The target is a DUF35 domain-containing protein from Halobacteria.

Target sequence: MSAQDDIELPETLSYHDWAAAVREGQLLGQSCNDCDHVGGVPSGACQECGGRDLTTVELPTTGTVYTETTINVPPEGFQERGYQVVVVDLGDARVMARIVGEHVDIGDDVSLSGFIDTDDDHPAPTFEPDD

Starting minibinder sequence: DERRERRLEAMRVIAENLRAMAEGQGATVSIEEKPDGSVEVTITPENGKKPLRFLLLFKDDKIEFQFLL

In silico complex, binder last:
């Protein structure tokens, strides 16, 4: 490997690599060579077919809101309720994202805006409406 | 129909995101899709804390957590 190559995607996508990319404004995922499913987070096996022949790919950072969620946890240790977490459709892949700014609805256009640290070194990507 | 498929896909995306985050912390994750369309997630931390079990399900057009014993 030449030391002068620009950006290279890791052959095996670790969570550390994924998190580092999020902090740099980049979304990485994995394309399954067996069934063509594209996942938006690192995994040891394809979500669709269980195949382990996965290739790291760069994902788009713009998309549309695919569905809305509200994630609630038991009162002990959790203090957020009604927090807007969505699934964003990036085309080939869908990713879980936290919405900043104004509330969004299914079908709204959104773009990656940054990240929020959730637990030490675990960034959660944030998206904001394109308007 | 398309709404049901959209809901199921969204729950899968959320479950896999939780798996990646938990495994990034060294926890073990088990995900089971139930016949009724819900998804059960079990997170077992390496640090000796008790496993956390919960169900993802659709209620009133939103995905909700339902914690299990």
């Amino acid at each position: 490997m030449s030391a002068q190559d620009d950006i290279e995607l890791p052959e095996t996508l670790s969570y550390h690599d994924w998190a580092a990319a999020v902090r740099e404004g980049q979304l990485l995922g994995q394309s399954c060579n067996d069934c063509d499913h594209v996942g938006g987070v690192p995994s040891g096996a394809c979500q669709e077919c269980g195949g382990r022949d996965l290739t790291t790919v760069e994902l788009p950072t713009t998309g549309t809101v695919y569905t809305e969620t509200t994630i609630n946890v038991p009162p002990e240790g959790f203090q957020e309720r009604g927090y807007q977490v969505v699934v964003v459709d990036l085309g080939d892949a869908r990713v879980m994202a936290r919405i900043v700014g104004e509330h969004v609805d299914i079908g709204d256009d959104v773009s990656l805006s940054g990240f929020i640290d959730t637990d030490d070194d675990h960034p959660a990507p944030t998206f904001e409406p394109d308007d | 129909d398309e709404r049901r498929e959209r809901r199921l896909e969204a729950m899968r995306v959320i479950a896999e995101n939780l798996r990646a985050m938990a495994e990034g912390q060294g926890a073990t994750v088990s995900i089971e899709e139930k016949p009724d369309g819900s998804v059960e997630v079990t997170i077992t931390p390496e640090n000796g804390k008790k496993p956390l079990r919960f169900l993802l399900l659709f209620k009133d057009d939103k995905i909700e957590f339902q914690f299990l014993l």

Every structure and binding effect here is computed rather than measured, so take each as a presumably sensible guess.

We begin by giving the binder p.Arg7His + p.Gln25Arg, both in its first helix. Arg7 has no lasting partner, while Gln25 hydrogen-bonds to the target's His122. This mutant is predicted to bind better and becomes the parent sequence, on which we build. Arg25 rests against His122 and hydrogen-bonds to target Thr118, and His7 grazes target Thr67. The new bond may help, but we cannot separate the edits.

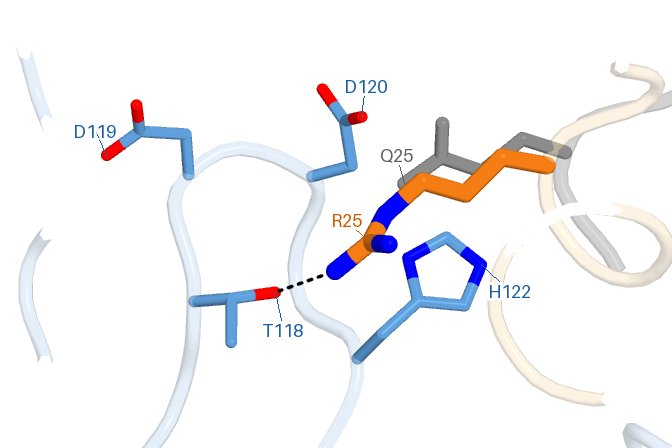
Here is p.Gln25Arg near target Thr118, Asp119 and His122, with the old side chain gray, the new one orange and target residues blue. These views use one predicted model apiece and draw its polar contacts as dashes; the text counts only contacts that most of the models share.

Next comes p.Glu9Asp + p.Lys62Arg. Helical Glu9 lies against target Tyr66 and forms a salt bridge with Arg94; Lys62, on the binder's fourth strand, touches target Glu68. The prediction is worse binding, so we keep the parent sequence. Asp9 retains its salt bridge and Arg62 forms one with Glu68, but packing on Tyr66 and a backbone bond to Glu68 are lost, which may outweigh the added charge pair.

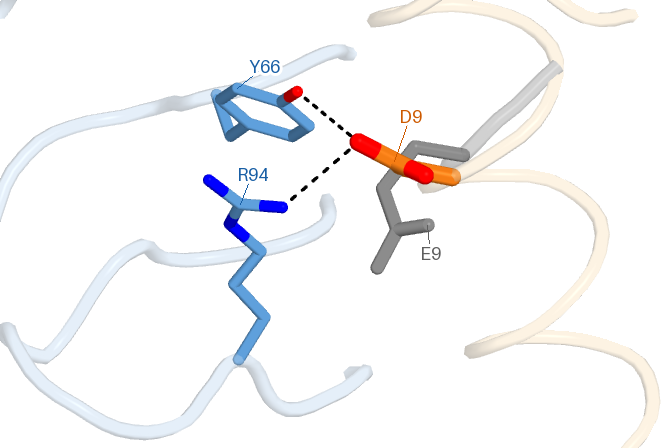
We see p.Glu9Asp beside target Tyr66 and Arg94.

Now consider p.Val13Ala + p.Ala20Ile, along the helix. Val13 nestles among target Val87, Arg94 and Val95, and Ala20 meets target Val41. This pair is predicted to bind far worse, and the binder cannot be placed reliably. Alanine may leave a hollow, or isoleucine may crowd a tight spot.

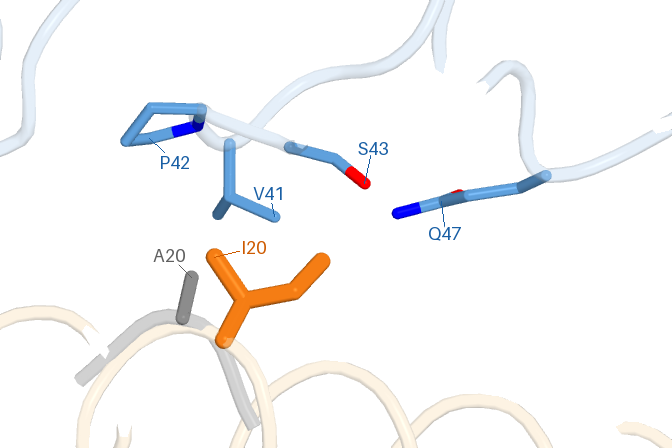
This is p.Ala20Ile with target Val41, Pro42, Ser43 and Gln47.

What about p.Leu18Met + p.Glu33Arg + p.Phe67Pro? Helical Leu18 brushes target Met96, first-strand Glu33 has no stable contact, and fourth-strand Phe67 covers target Val73, Pro74 and Pro75. Predicted binding is about the same, and the parent sequence stays. Pro67 keeps only Val73, while Met18 reaches target Phe78, so gains and losses may cancel.

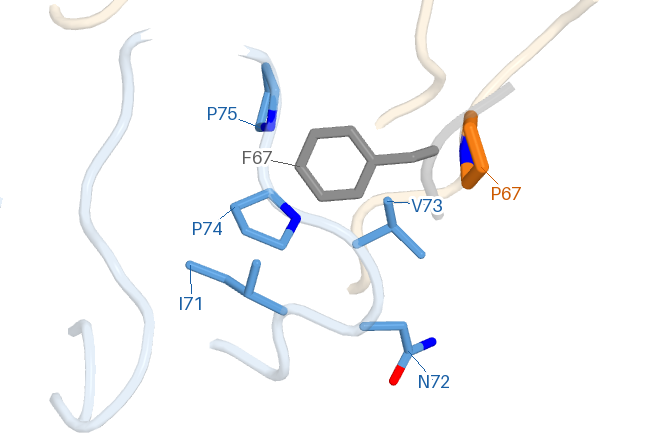
The edit p.Phe67Pro appears alongside target residues Ile71 to Pro75.

Take p.Gly24Leu + p.Ile63Leu. In the helix, Gly24 skims target Tyr15 and His122; in the fourth strand, Ile63 touches target Thr69 and makes backbone hydrogen bonds with Glu68 and Thr70. The mutant is predicted to bind worse. Leu24 leans on Tyr15 and the Leu63 backbone bonds to Thr69, but several backbone bonds between the chains disappear, suggesting poorer strand pairing.

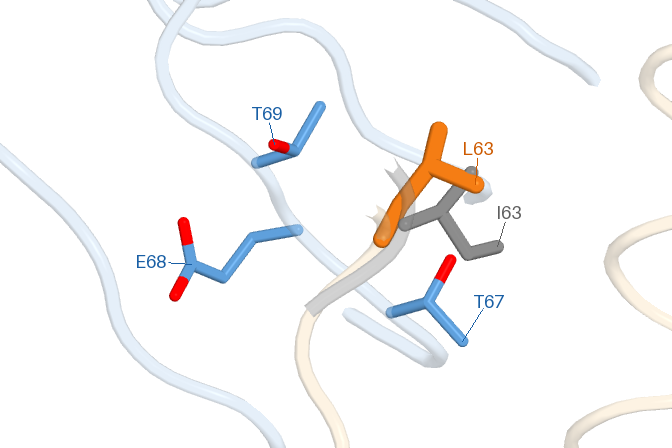
Here p.Ile63Leu is drawn with target Thr67, Glu68 and Thr69.

With p.Arg6Trp + p.Arg25Gln, we change both ends of the helix. Arg6 lies on target Tyr66 and bonds to its backbone, while Arg25 engages target Thr118 and His122. Binding is expected to be worse. Trp6 touches target Tyr66, Thr67 and Ile106, but Gln25 lacks the Thr118 bond, and the binder's Ile63 slips off target Thr69. Those losses may cost more than the large ring supplies.

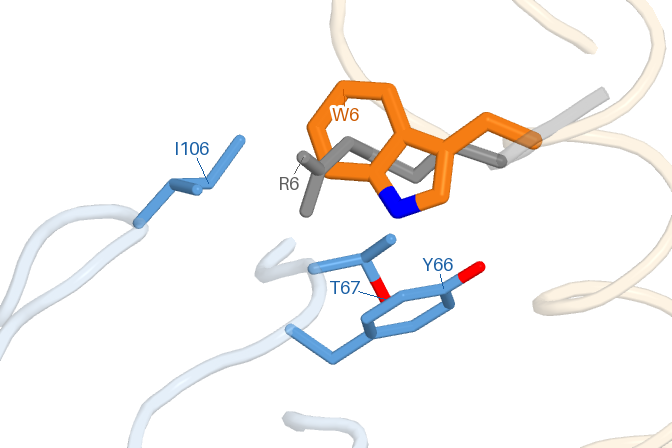
Target Tyr66, Thr67 and Ile106 surround p.Arg6Trp.

We turn to p.Ile14Tyr + p.Ile63Tyr. Helical Ile14 sits on target Val87 and Met96, and Ile63 pairs with the target strand around Thr69. These tyrosines give worse predicted binding. Tyr14 adds target Val85 and Tyr63 adds target Thr67, yet position 63 loses its backbone bonds. Extra bulk may be a poor substitute for them.

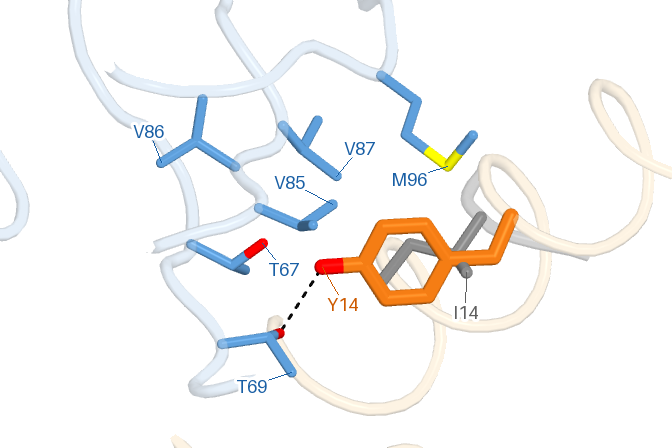
This view shows p.Ile14Tyr near target Val85, Val87 and Met96.

The next mutant is p.Ile14Met + p.Glu16Leu + p.Asn17Phe + p.Phe67Trp. Ile14 contacts target Val87 and Met96, Glu16 target Gln47, Asn17 target Val41 and Met96, and Phe67 the target loop around Pro74. The combination is predicted to bind better, and all four edits enter the parent sequence. Met14 and Leu16 keep the old partners, Trp67 rests on target Pro75, and Phe17 spreads across target Gly40, Val41, Val95 and Met96. An aromatic ring plausibly suits that nonpolar patch better than an amide, though its contribution is not isolated.

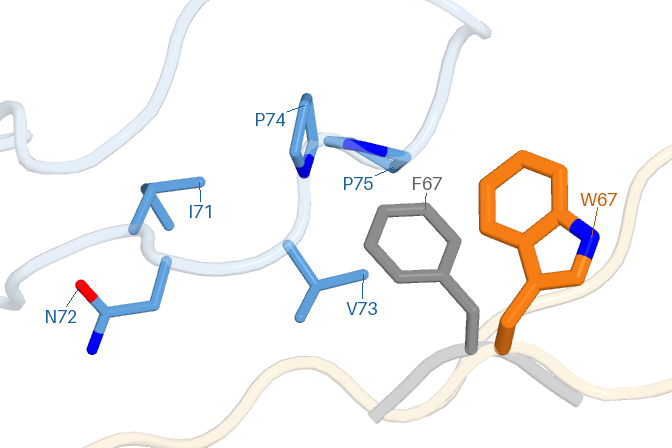
We see p.Phe67Trp beside target Val73, Pro74 and Pro75.

Now try p.Arg6Pro + p.Met14Ile + p.Phe17Ile. Arg6 touches target Tyr66, Thr67 and Ile106, while Met14 and Phe17 share the patch around target Met96. Predicted binding is far worse, with no trustworthy arrangement of the complex. Proline could disturb the helix, and branched isoleucine may fail to fill the ring's place.

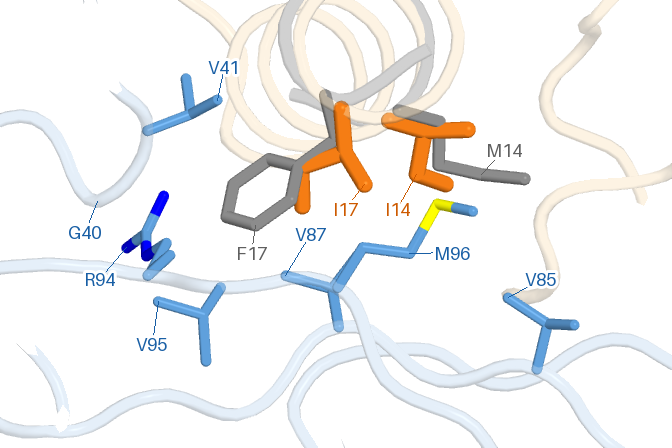
The edits p.Phe17Ile + p.Met14Ile are shown with target Val41, Val87, Val95 and Met96.

Consider p.Asp1Ser + p.Glu9Asp + p.Leu16Glu. Terminal Asp1 has no regular partner; Glu9 pairs with target Arg94 but also sits near Glu48, another negative charge; Leu16 touches target Gln47. This mutant is predicted to bind better, so we carry all three edits forward. Ser1 remains free, Asp9 only brushes target Tyr66 and Arg94, Glu16 keeps Gln47, and the binder's Met21 gains target Trp18. Less repulsion from Glu48 might help, but Asp9 also appeared in an earlier mutant that fared worse, so its value is uncertain.

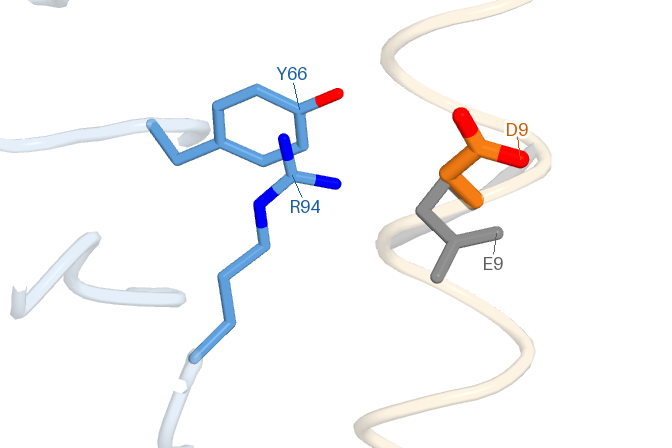
Here p.Glu9Asp is drawn next to target Tyr66 and Arg94.

Then we have p.Phe17Ile + p.Met21Val + p.Ile63Tyr. Phe17 covers the nonpolar patch, helical Met21 meets target Tyr15 and Trp18, and the Ile63 backbone bonds to target Thr69. Far worse binding is predicted, and no dependable complex emerges. Both mutants containing Ile17 share that fate, which casts suspicion on it, although each carries other edits.

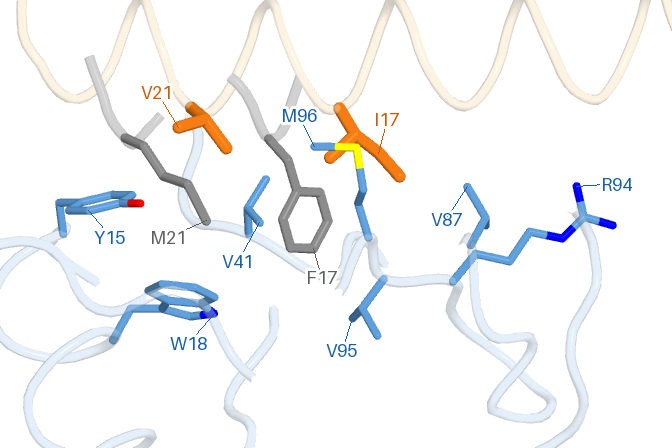
This is p.Phe17Ile + p.Met21Val near target Tyr15, Trp18, Val41 and Met96.

What happens with p.Phe17Asn + p.Arg25Gln + p.Trp67Pro? Phe17 spans its patch, Arg25 bonds to target Thr118 and forms a salt bridge with Asp119, and Trp67 touches target Pro75 and Glu76. The result is worse predicted binding. Asn17 reaches only target Val41 and Met96, Gln25 holds only target His122, and Pro67 loses hold of the loop. Any of these retreats could contribute.

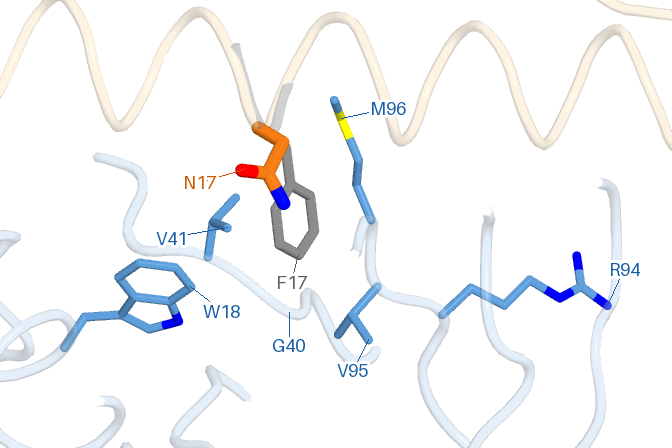
Target Gly40, Val41, Val95 and Met96 appear around p.Phe17Asn.

Next is p.Glu16Asp + p.Phe65Val. Glu16 meets target Gln47, and fourth-strand Phe65 lies across target Thr69 and Ile71. Predicted binding hardly changes, and we retain the parent sequence. Asp16 still reaches Gln47 and Val65 still reaches Ile71, which may explain why shorter side chains are tolerated.

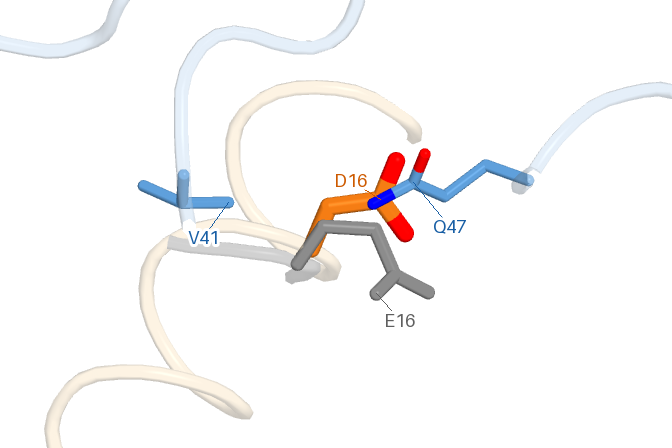
We see p.Glu16Asp with target Val41 and Gln47.

Back in the helix, take p.Arg6Leu + p.Ala10His + p.Met14Tyr. Arg6 bonds to the backbone of target Tyr66, Ala10 tucks against target Tyr66, Thr67 and Val87, and Met14 touches target Val87 and Met96. This mutant is predicted to bind far worse, leaving its placement uncertain. Two bulky rings on successive turns may not fit, and leucine cannot supply arginine's side-chain hydrogen bond.

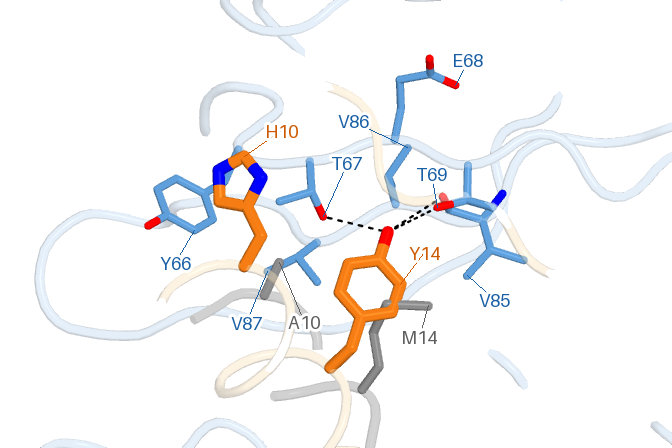
Here are p.Met14Tyr + p.Ala10His beside target Tyr66, Thr67, Val85 and Val87.

Another mutant combines p.Arg6Phe + p.Val13Asp + p.Arg19Glu + p.Lys62Arg. Arg6 holds target Tyr66, Val13 sits by target Val87 and Val95, helical Arg19 hydrogen-bonds to target Ser43, and Lys62 pairs with target Glu68. Computed binding is far worse, with no reliable contacts to inspect. Burying aspartate's charge against valines is one plausible cause.

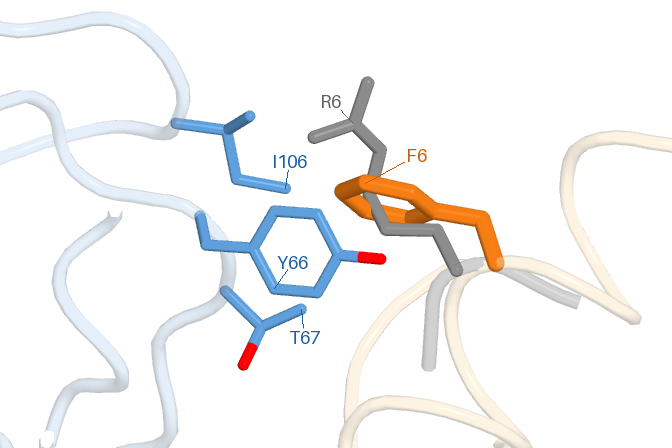
The edit p.Arg6Phe is shown with target Tyr66, Thr67 and Ile106.

Now look at p.Asp9Ile + p.Met14Glu + p.Arg25His. Asp9 grazes target Tyr66 and Arg94, Met14 covers target Val87 and Met96, and Arg25 engages target Thr118, Asp119 and His122. The trio is predicted to bind far worse and finds no convincing position. Glu14 would put charge on a greasy surface, and histidine may lack arginine's reach and charge.

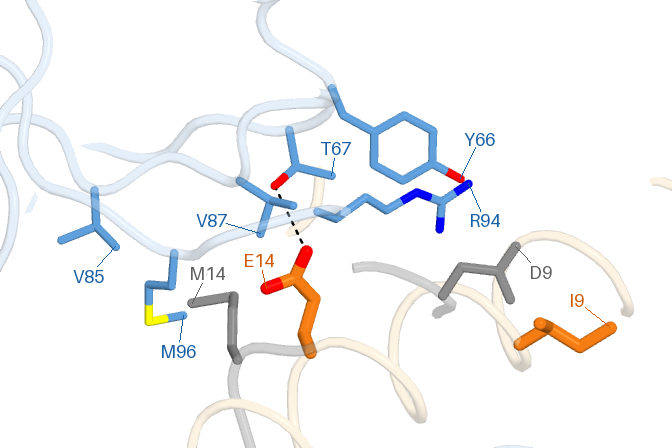
This view places p.Met14Glu + p.Asp9Ile among target Tyr66, Val87, Arg94 and Met96.

We move to p.Phe58Tyr + p.Asp60Asn, in the binder's third strand and the following loop. Neither old residue keeps contact with the target. The mutant is predicted to bind better and becomes the parent sequence. The new residues have no lasting partners either, so contacts do not explain the gain.

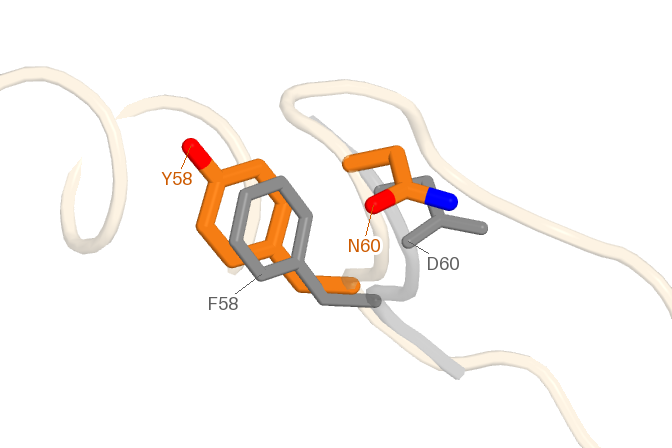
Here are p.Phe58Tyr + p.Asp60Asn, with no target residue near enough to draw.

That mutant is our best design overall, predicted to bind far better than the start, with a confidently modelled interface. It carries p.Asp1Ser + p.Arg7His + p.Glu9Asp + p.Ile14Met + p.Asn17Phe + p.Gln25Arg + p.Phe58Tyr + p.Asp60Asn + p.Phe67Trp.

Final sequence: SERRERHLDAMRVMAEFLRAMAEGRGATVSIEEKPDGSVEVTITPENGKKPLRFLLLYKNDKIEFQWLL

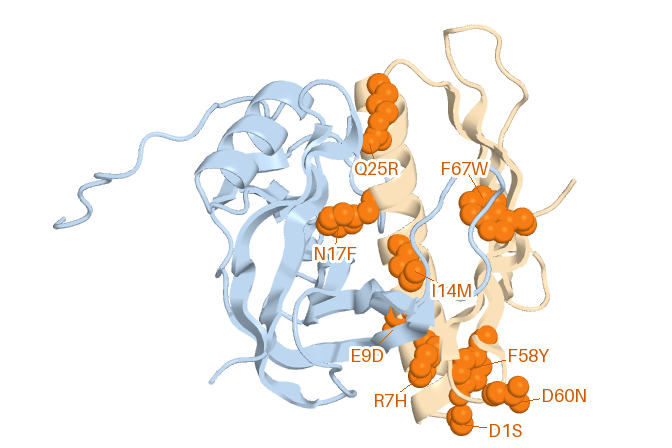
The whole final complex shows the target in pale blue, the binder in pale orange and side chains that differ from the start as orange spheres.

So what does this target want? Remembering that edits always come in groups here, the predictions favor a helix with a closely fitted nonpolar face: small alanines at 10 and 20, valine at 13, flexible methionines at 14 and 21, and phenylalanine at 17. Together these cover target Trp18, Val41, Val87, Val95 and Met96. They also favor long hydrogen-bond donors at the helix ends, with Arg6 reaching target Tyr66 and Arg25 reaching target Thr118. On the binder's fourth strand, Lys62 pairs with target Glu68, the Ile63 backbone bonds to target Thr69, a nonpolar residue at 65 meets target Ile71, and an aromatic at 67 meets target Pro75.

The predictions disfavor combinations that put charge at binder positions 13 or 14, add bulk at 10 or 20, place tyrosine at 14, shrink Val13 or Phe17, or replace Arg6, Arg25 or Ile63. Positions 16 and 65 appear to leave more room for choice.